# Redesigning a minibinder for a bacterial cofactor biosynthesis protein

The surface this binder covers is mostly helical, with a loop along one edge. Valine, proline, alanine and tryptophan side chains form a nonpolar patch, bordered by polar and charged residues. It belongs to a bacterial dinitrogenase iron-molybdenum cofactor biosynthesis domain-containing protein.

Target sequence: MALTKFGFIVTGAGLEPAQHRLVMRSGAFEMITIGVEKASQGPVAAKRLVAEGIQLLELCGGFGPIWTAKVIEAIDGKIPVGSVAYGPESIDAMHALFKD

Starting binder sequence: GLSEKFVKIAKKALQLIKENPNITFKELEKELAEEIGKILKEYPGVSADELDDALENIYYALEDEYQQPGAGYSDEETVEKTAKQGLSFIKNQ

Backbone model:
């Protein structure tokens, strides 16, 4: 089986899943990205993407393990799901970016 | 308007979750059947699938806020934020 339809969910301020969507196509590959404001919107966004026929779903780093698990549960484990994680080389930069 | 109806739905949903923290979305949806029916009748541009998505998001969002009571949000703030999040799944809101 070849990966030809890939989904991504990004979290960001002001993102609305009904409005903020990107599609990248090469003719042999398609990436569909949906924007949400909070990780708690991931399960429903994921169900929409699965209904569109994505074969693999990746989640931005804003999801974490709890919401990644809830996304997997919401789609009944029908496709593989991954989420971005950062290694120790990025800890200081992440802290600086997200501190109050 | 639709925003006001979603605030009422989120408020009722929060109350139902407080009364039964183990309530499932399916059970919650049954408790909201009258409100759902009124929205579908009054707003024909909103599909049943869009409304179902919005309501399911409200359920997940309230679960998140409910699990983190130290976040500092009042019930009113939680309801308003949650209603807006659910509405974000509906086109032309």
């Amino acid at each position: 089986m070849a990966l030809t339809k890939f989904g991504f969910i990004v979290t960001g301020a002001g993102l609305e899943p009904a409005q903020h969507r990107l599609v990248m196509r090469s003719g042999a590959f398609e990436m569909i990205t949906i924007g949400v404001e909070k990780a708690s919107q991931g399960p429903v966004a994921a169900k929409r993407l699965v209904a569109e026929g994505i074969q693999l779903l990746e989640l931005c780093g804003g999801f974490g393990p709890i919401w990644t698990a809830k996304v997997i549960e919401a789609i009944d484990g029908k496709i593989p799901v991954g989420s971005v994680a950062y290694g120790p080389e990025s800890i200081d930069a992440m802290h600086a970016l997200f501190k109050d | 308007g639709l925003s006001e109806k979603f605030v009422k739905i989120a408020k009722k949903a929060l109350q139902l979750i407080k009364e039964n923290p183990n309530i499932t979305f399916k059970e919650l949806e049954k408790e909201l059947a009258e409100e759902i029916g009124k929205i579908l009748k009054e707003y024909p541009g909103v599909s049943a699938d869009e409304l179902d998505d919005a309501l399911e998001n409200i359920y997940y969002a309230l679960e998140d806020e409910y699990q983190q009571p130290g976040a500092g949000y009042s019930d009113e703030e939680t309801v308003e934020k949650t209603a807006k999040q659910g509405l974000s799944f509906i086109k032309n809101q």

The 93-residue binder meets the target with helices 3 and 4. All structures and outcomes here are computed rather than measured, and each effect comes from comparing predicted interfaces. Every design is made from the best design so far, and its replacements carry forward only if it does better.

## Design 1: p.Gln85Glu

Taken alone, p.Gln85Glu is predicted to bind about as tightly as the starting design. Either binder residue rests against target Gln41 and makes a backbone hydrogen bond with it, so the amide seems dispensable. Gln85 stays.

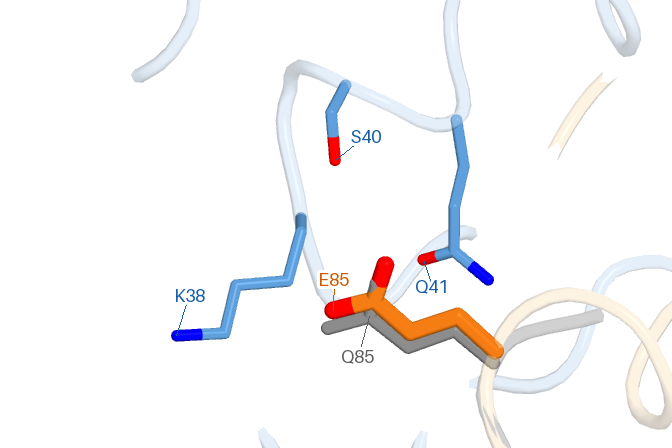
The p.Gln85Glu replacement, old side chain in gray and new in orange, with target Lys38, Ser40 and Gln41 in blue. These views use one predicted model apiece and draw its polar contacts as dashes; some don't hold up in repeat predictions, and the text doesn't count them.

## Design 2: p.Glu56Gln/p.Glu63Asp/p.Ser88Glu

Where p.Glu56Gln/p.Glu63Asp/p.Ser88Glu is made, predicted affinity falls steeply. Binder Gln56 trades a salt bridge to target Lys47 for a hydrogen bond, and the shorter Asp63 hardly reaches target Lys70. Binder Glu88 loses serine's hydrogen bonds to target Ala18 and Gln41 and brings negative charge near target Glu16. Any of these could contribute.

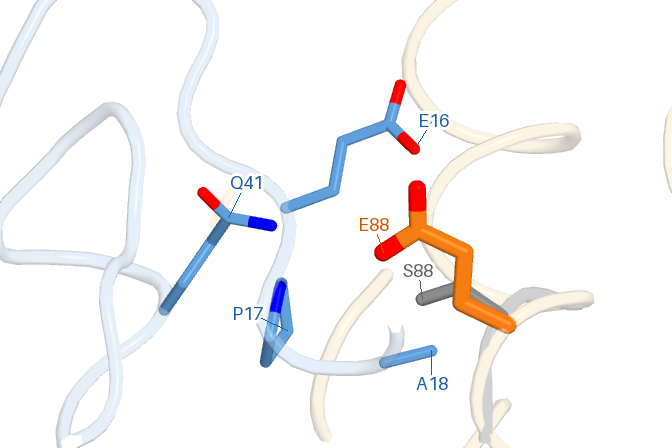
The p.Ser88Glu replacement near target Glu16, Ala18 and Gln41, with the old binder laid onto the new pose.

## Design 3: p.Phe89Asp

Against the best design so far, p.Phe89Asp loses heavily on predicted binding. Binder Phe89, on helix 4, nestles among target Pro17, Gln41, Val44, Ala45 and Arg48. Aspartate instead lies against target Ala18, near the like charge of Glu16, and the binder shifts. A small carboxylate probably cannot stand in for the ring in this largely nonpolar pocket.

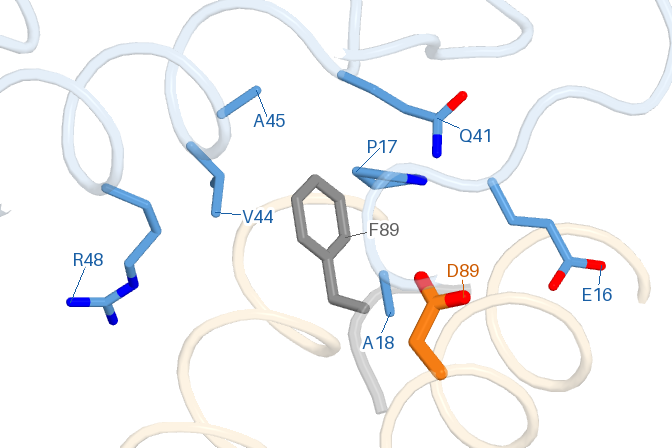
The p.Phe89Asp replacement with target Glu16, Pro17, Ala18, Val44 and Arg48.

## Design 4: p.Ile17Val/p.Ile36Ala/p.Lys91Pro

The p.Ile17Val/p.Ile36Ala/p.Lys91Pro variant is predicted to bind more tightly than the best design so far. Binder positions 17 and 36, in helices 1 and 2, have no lasting target contact before or after. In a binder loop, Pro91 settles against target Ala18, which lysine only grazes. Binder Tyr60 also gains contact with target Val44, and binder Asp64 a hydrogen bond to target Trp67. Proline may stiffen the loop, but its share of the gain is not isolated. All three replacements carry forward.

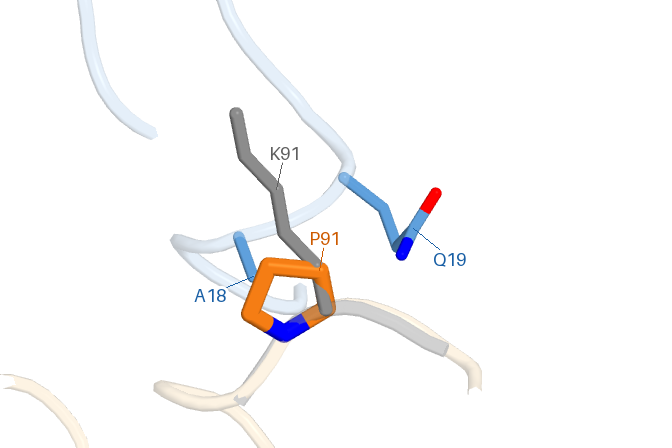
The p.Lys91Pro replacement beside target Ala18 and Gln19.

## Design 5: p.Asp53Glu/p.Ser88Asn/p.Phe89Leu

With p.Asp53Glu/p.Ser88Asn/p.Phe89Leu, modelled affinity drops sharply. Binder Glu53 keeps the salt bridge to target Arg48. Binder Asn88, however, loses the hydrogen bond to target Gln41, and Leu89 no longer reaches target Gln41 or Ala45. These losses suggest a looser fit of helix 4, without singling out either replacement.

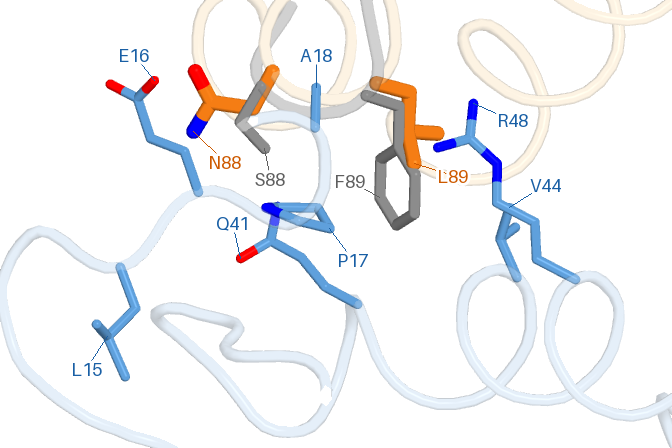
The p.Ser88Asn/p.Phe89Leu replacements with target Glu16, Pro17, Gln41, Val44 and Arg48.

## Design 6: p.Gln85Glu

Against the best design so far, now design 4, p.Gln85Glu roughly ties on predicted binding. Binder Glu85 keeps the contacts with target Gln41 and adds a salt bridge to target Lys38. The cost of stripping water from the charges may offset their attraction. Gln85 again stays.

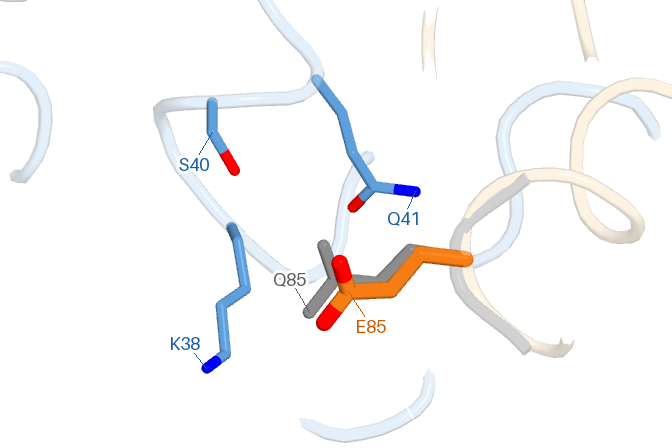
The p.Gln85Glu replacement beside target Lys38, Ser40 and Gln41.

## Design 7: p.Glu63Asn/p.Gln67Ala/p.Ile90Phe

The p.Glu63Asn/p.Gln67Ala/p.Ile90Phe variant is expected to bind far less tightly than the best design so far. Binder Asn63 gives up the salt bridge to target Lys70, and Ala67 loses a faint touch on target Ile66 and Lys70. Binder position 90 only brushes target Ala18 either way. Binder Tyr60 and Asp64 also lose contacts, so helix 3 may sit less well.

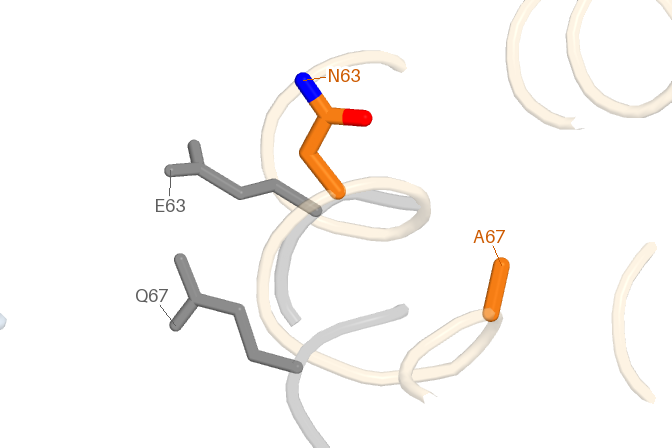
The p.Glu63Asn/p.Gln67Ala replacements, with the old binder laid onto the new pose and no target residue close enough to draw.

## Design 8: p.Glu50Asp/p.Glu56His/p.Pro91Val

Where p.Glu50Asp/p.Glu56His/p.Pro91Val is made, predicted affinity falls. Binder Asp50 gains a salt bridge to target Arg48. His56, though, loses glutamate's bridge to target Lys47 and its close fit against target Val44, while binder Val91 lets go of target Ala18. The losses apparently outweigh the gains.

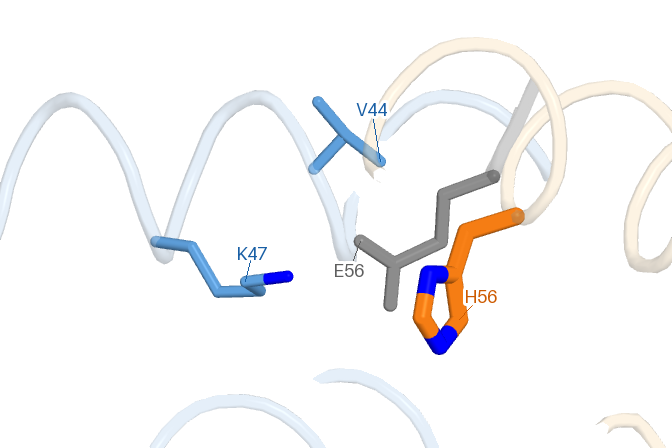
The p.Glu56His replacement with target Val44 and Lys47.

## Design 9: p.Tyr60Glu/p.Asp64Leu/p.Gln85Val

Against the best design so far, p.Tyr60Glu/p.Asp64Leu/p.Gln85Val loses badly on computed binding. Before replacement, binder Tyr60 covers target Pro43, Val44 and Trp67, while binder Asp64 and Gln85 hydrogen-bond to target Trp67 and Gln41 respectively. The variant cannot be placed reliably on the target, so its own contacts are unknown.

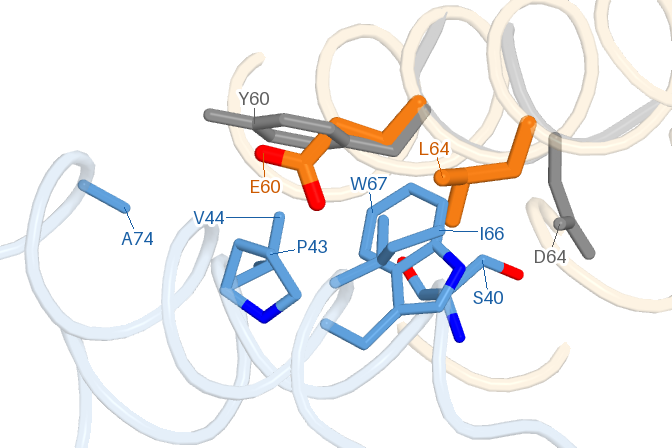
The p.Tyr60Glu/p.Asp64Leu replacements laid onto the earlier design's pose, near target Ser40, Pro43, Val44 and Trp67.

## Design 10: p.Gln67Trp

Taken alone, p.Gln67Trp is predicted to bind less tightly than the best design so far. Binder Gln67 skims target Ile66 and Lys70, whereas the new tryptophan finds no stable partner. Binder Tyr60 parts from the target's own Trp67, and the bridge to target Lys70 passes from binder Glu63 to Asp64. The bulky ring may unsettle its neighbours.

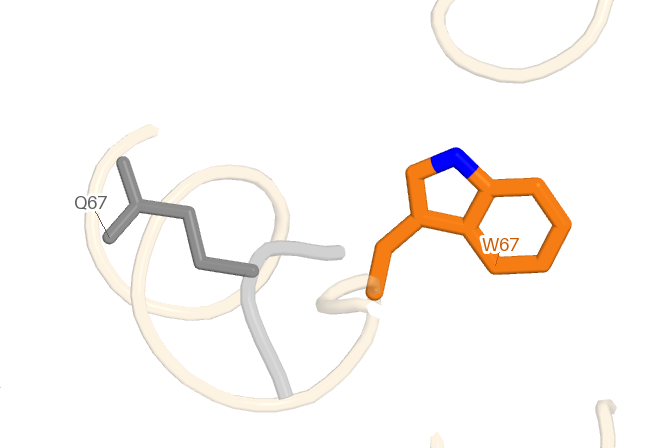
The p.Gln67Trp replacement, with the old binder laid onto the new pose and no target residue near enough to show.

## Design 11: p.Asn57Phe

With p.Asn57Phe, modelled affinity plunges. Binder Asn57 touches target Gln41, and phenylalanine reaches target Ser40 as well. Farther along helix 3, binder Tyr60 loses target Trp67, and binder Glu63 cedes target Lys70 to binder Asp64. A large ring against these polar residues plausibly pushes the helix out of place.

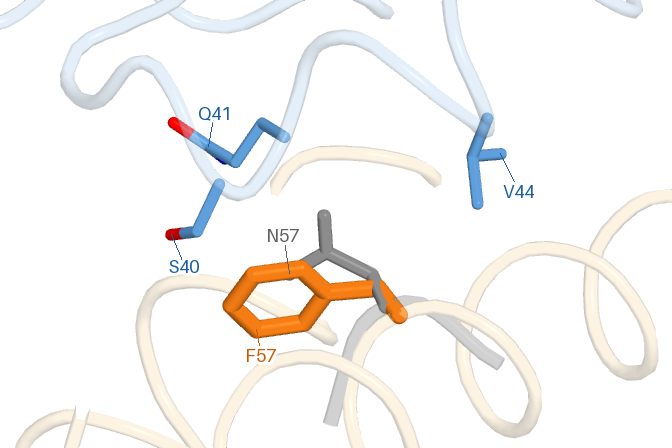
The p.Asn57Phe replacement with target Ser40, Gln41 and Val44.

## Design 12: p.Asp53Asn

Against the best design so far, p.Asp53Asn loses on predicted binding. Binder Asn53 still meets target Val44 but forms no salt bridge with target Arg48, which also loses its hydrogen bond to the backbone of binder Phe89. Aspartate and asparagine are nearly the same size, so charge is the likely cause.

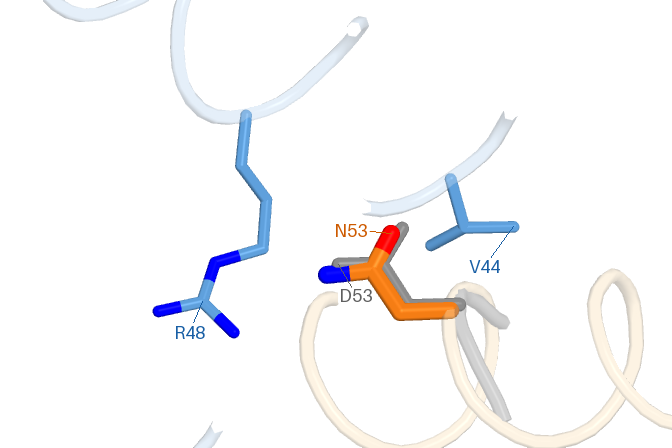
The p.Asp53Asn replacement beside target Val44 and Arg48.

## Design 13: p.Phe89Thr

On its own, p.Phe89Thr is expected to bind less tightly than the best design so far. Binder Thr89 merely grazes target Pro17 and Ala18, abandoning the pocket that phenylalanine fills. Since threonine is neutral, losing the ring appears costly even without charge repulsion.

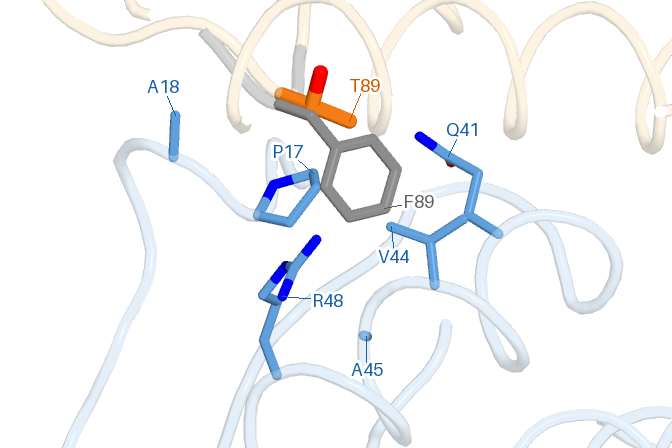
The p.Phe89Thr replacement with target Pro17, Ala18, Gln41, Val44, Ala45 and Arg48.

## Design 14: p.Asn57Ala

Where p.Asn57Ala is made, predicted affinity climbs. Binder Ala57 gives up asparagine's contact with target Gln41 and only brushes target Val44, while binder Gln85 gains a hydrogen bond to target Ser40. Together with the phenylalanine result at 57, this suggests that a small side chain lets the surrounding interface settle. Ala57 carries forward.

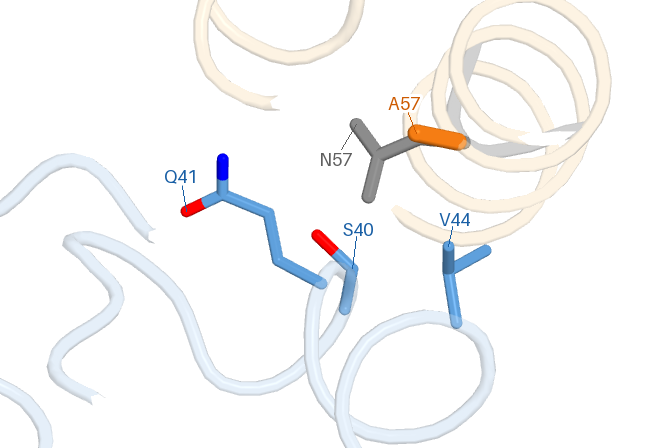
The p.Asn57Ala replacement with target Ser40, Gln41 and Val44.

## Design 15: p.Tyr60Glu/p.Asp64Glu/p.Gln85Glu

Against the best design so far, now design 14, p.Tyr60Glu/p.Asp64Glu/p.Gln85Glu loses by a wide margin on predicted binding. Binder Glu60 scarcely reaches the patch that tyrosine covers, and Glu64 stays against target Trp67 but without the hydrogen bond. Binder Glu85 keeps its contacts and makes little difference alone in earlier designs, so suspicion falls on positions 60 and 64.

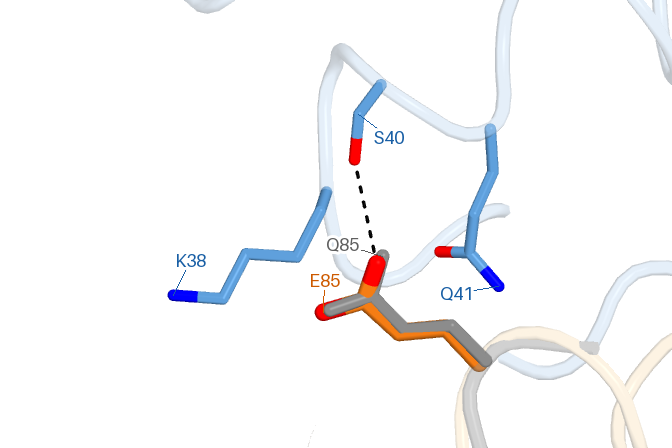
The p.Gln85Glu replacement near target Lys38, Ser40 and Gln41.

## Design 16: p.Glu63Gln

Taken alone, p.Glu63Gln is predicted to bind about as tightly as the best design so far. The binder's salt bridge to target Lys70 becomes a hydrogen bond. The shorter aspartate and asparagine make little or no contact in their combined variants, so reach may matter more than charge. Glu63 stays.

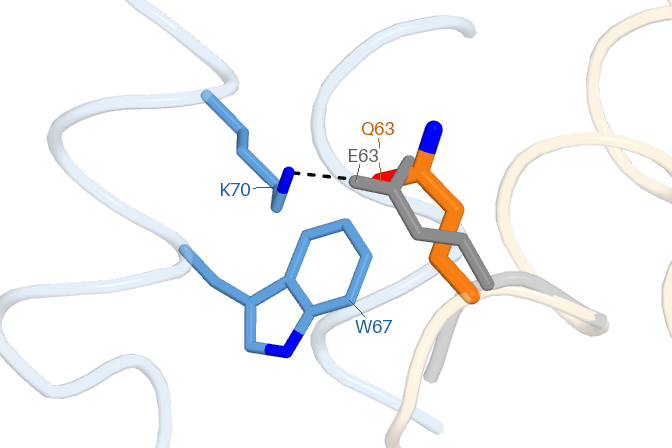
The p.Glu63Gln replacement beside target Trp67 and Lys70.

## What this target wants from a binder

Design 14 is the best overall. It carries p.Ile17Val/p.Ile36Ala/p.Asn57Ala/p.Lys91Pro, has a confidently modelled interface, and is predicted to bind far better than the starting design.

Final binder sequence: GLSEKFVKIAKKALQLVKENPNITFKELEKELAEEAGKILKEYPGVSADELDDALEAIYYALEDEYQQPGAGYSDEETVEKTAKQGLSFIPNQ

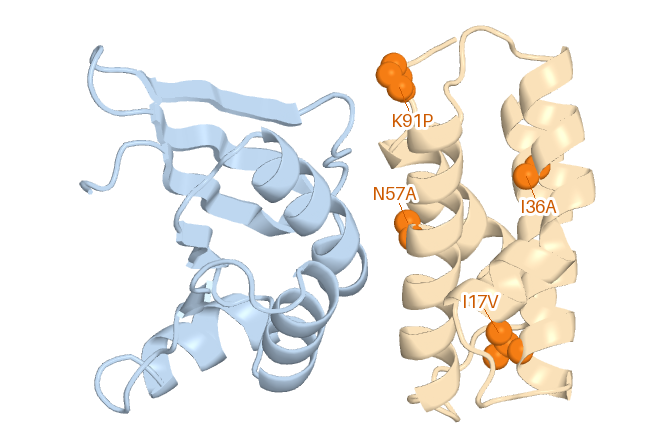
The whole final complex, target pale blue and binder pale orange, with side chains that differ from the start as orange spheres.

The predictions favor aromatic side chains over the target's nonpolar surface. Binder Phe89 fills the pocket around target Pro17, Val44 and Ala45. Binder Tyr60 covers target Pro43, Val44 and Trp67, although its importance is inferred only from combined replacements.

Around these rings, they favor an acid at binder position 53 for target Arg48 and a long polar side chain at 63 for target Lys70. Combined replacements also give tentative support to binder Glu56 for target Lys47, Asp64 for target Trp67, Ser88 for target Gln41, and Pro91 for target Ala18. Binder position 57 does best with a small side chain, while 85 accepts glutamine or glutamate.

On the binder, the predictions argue against bulky rings at 57 or 67, a smaller or charged residue at 89, loss of the charge at 53, and probably acids at 60 or 88.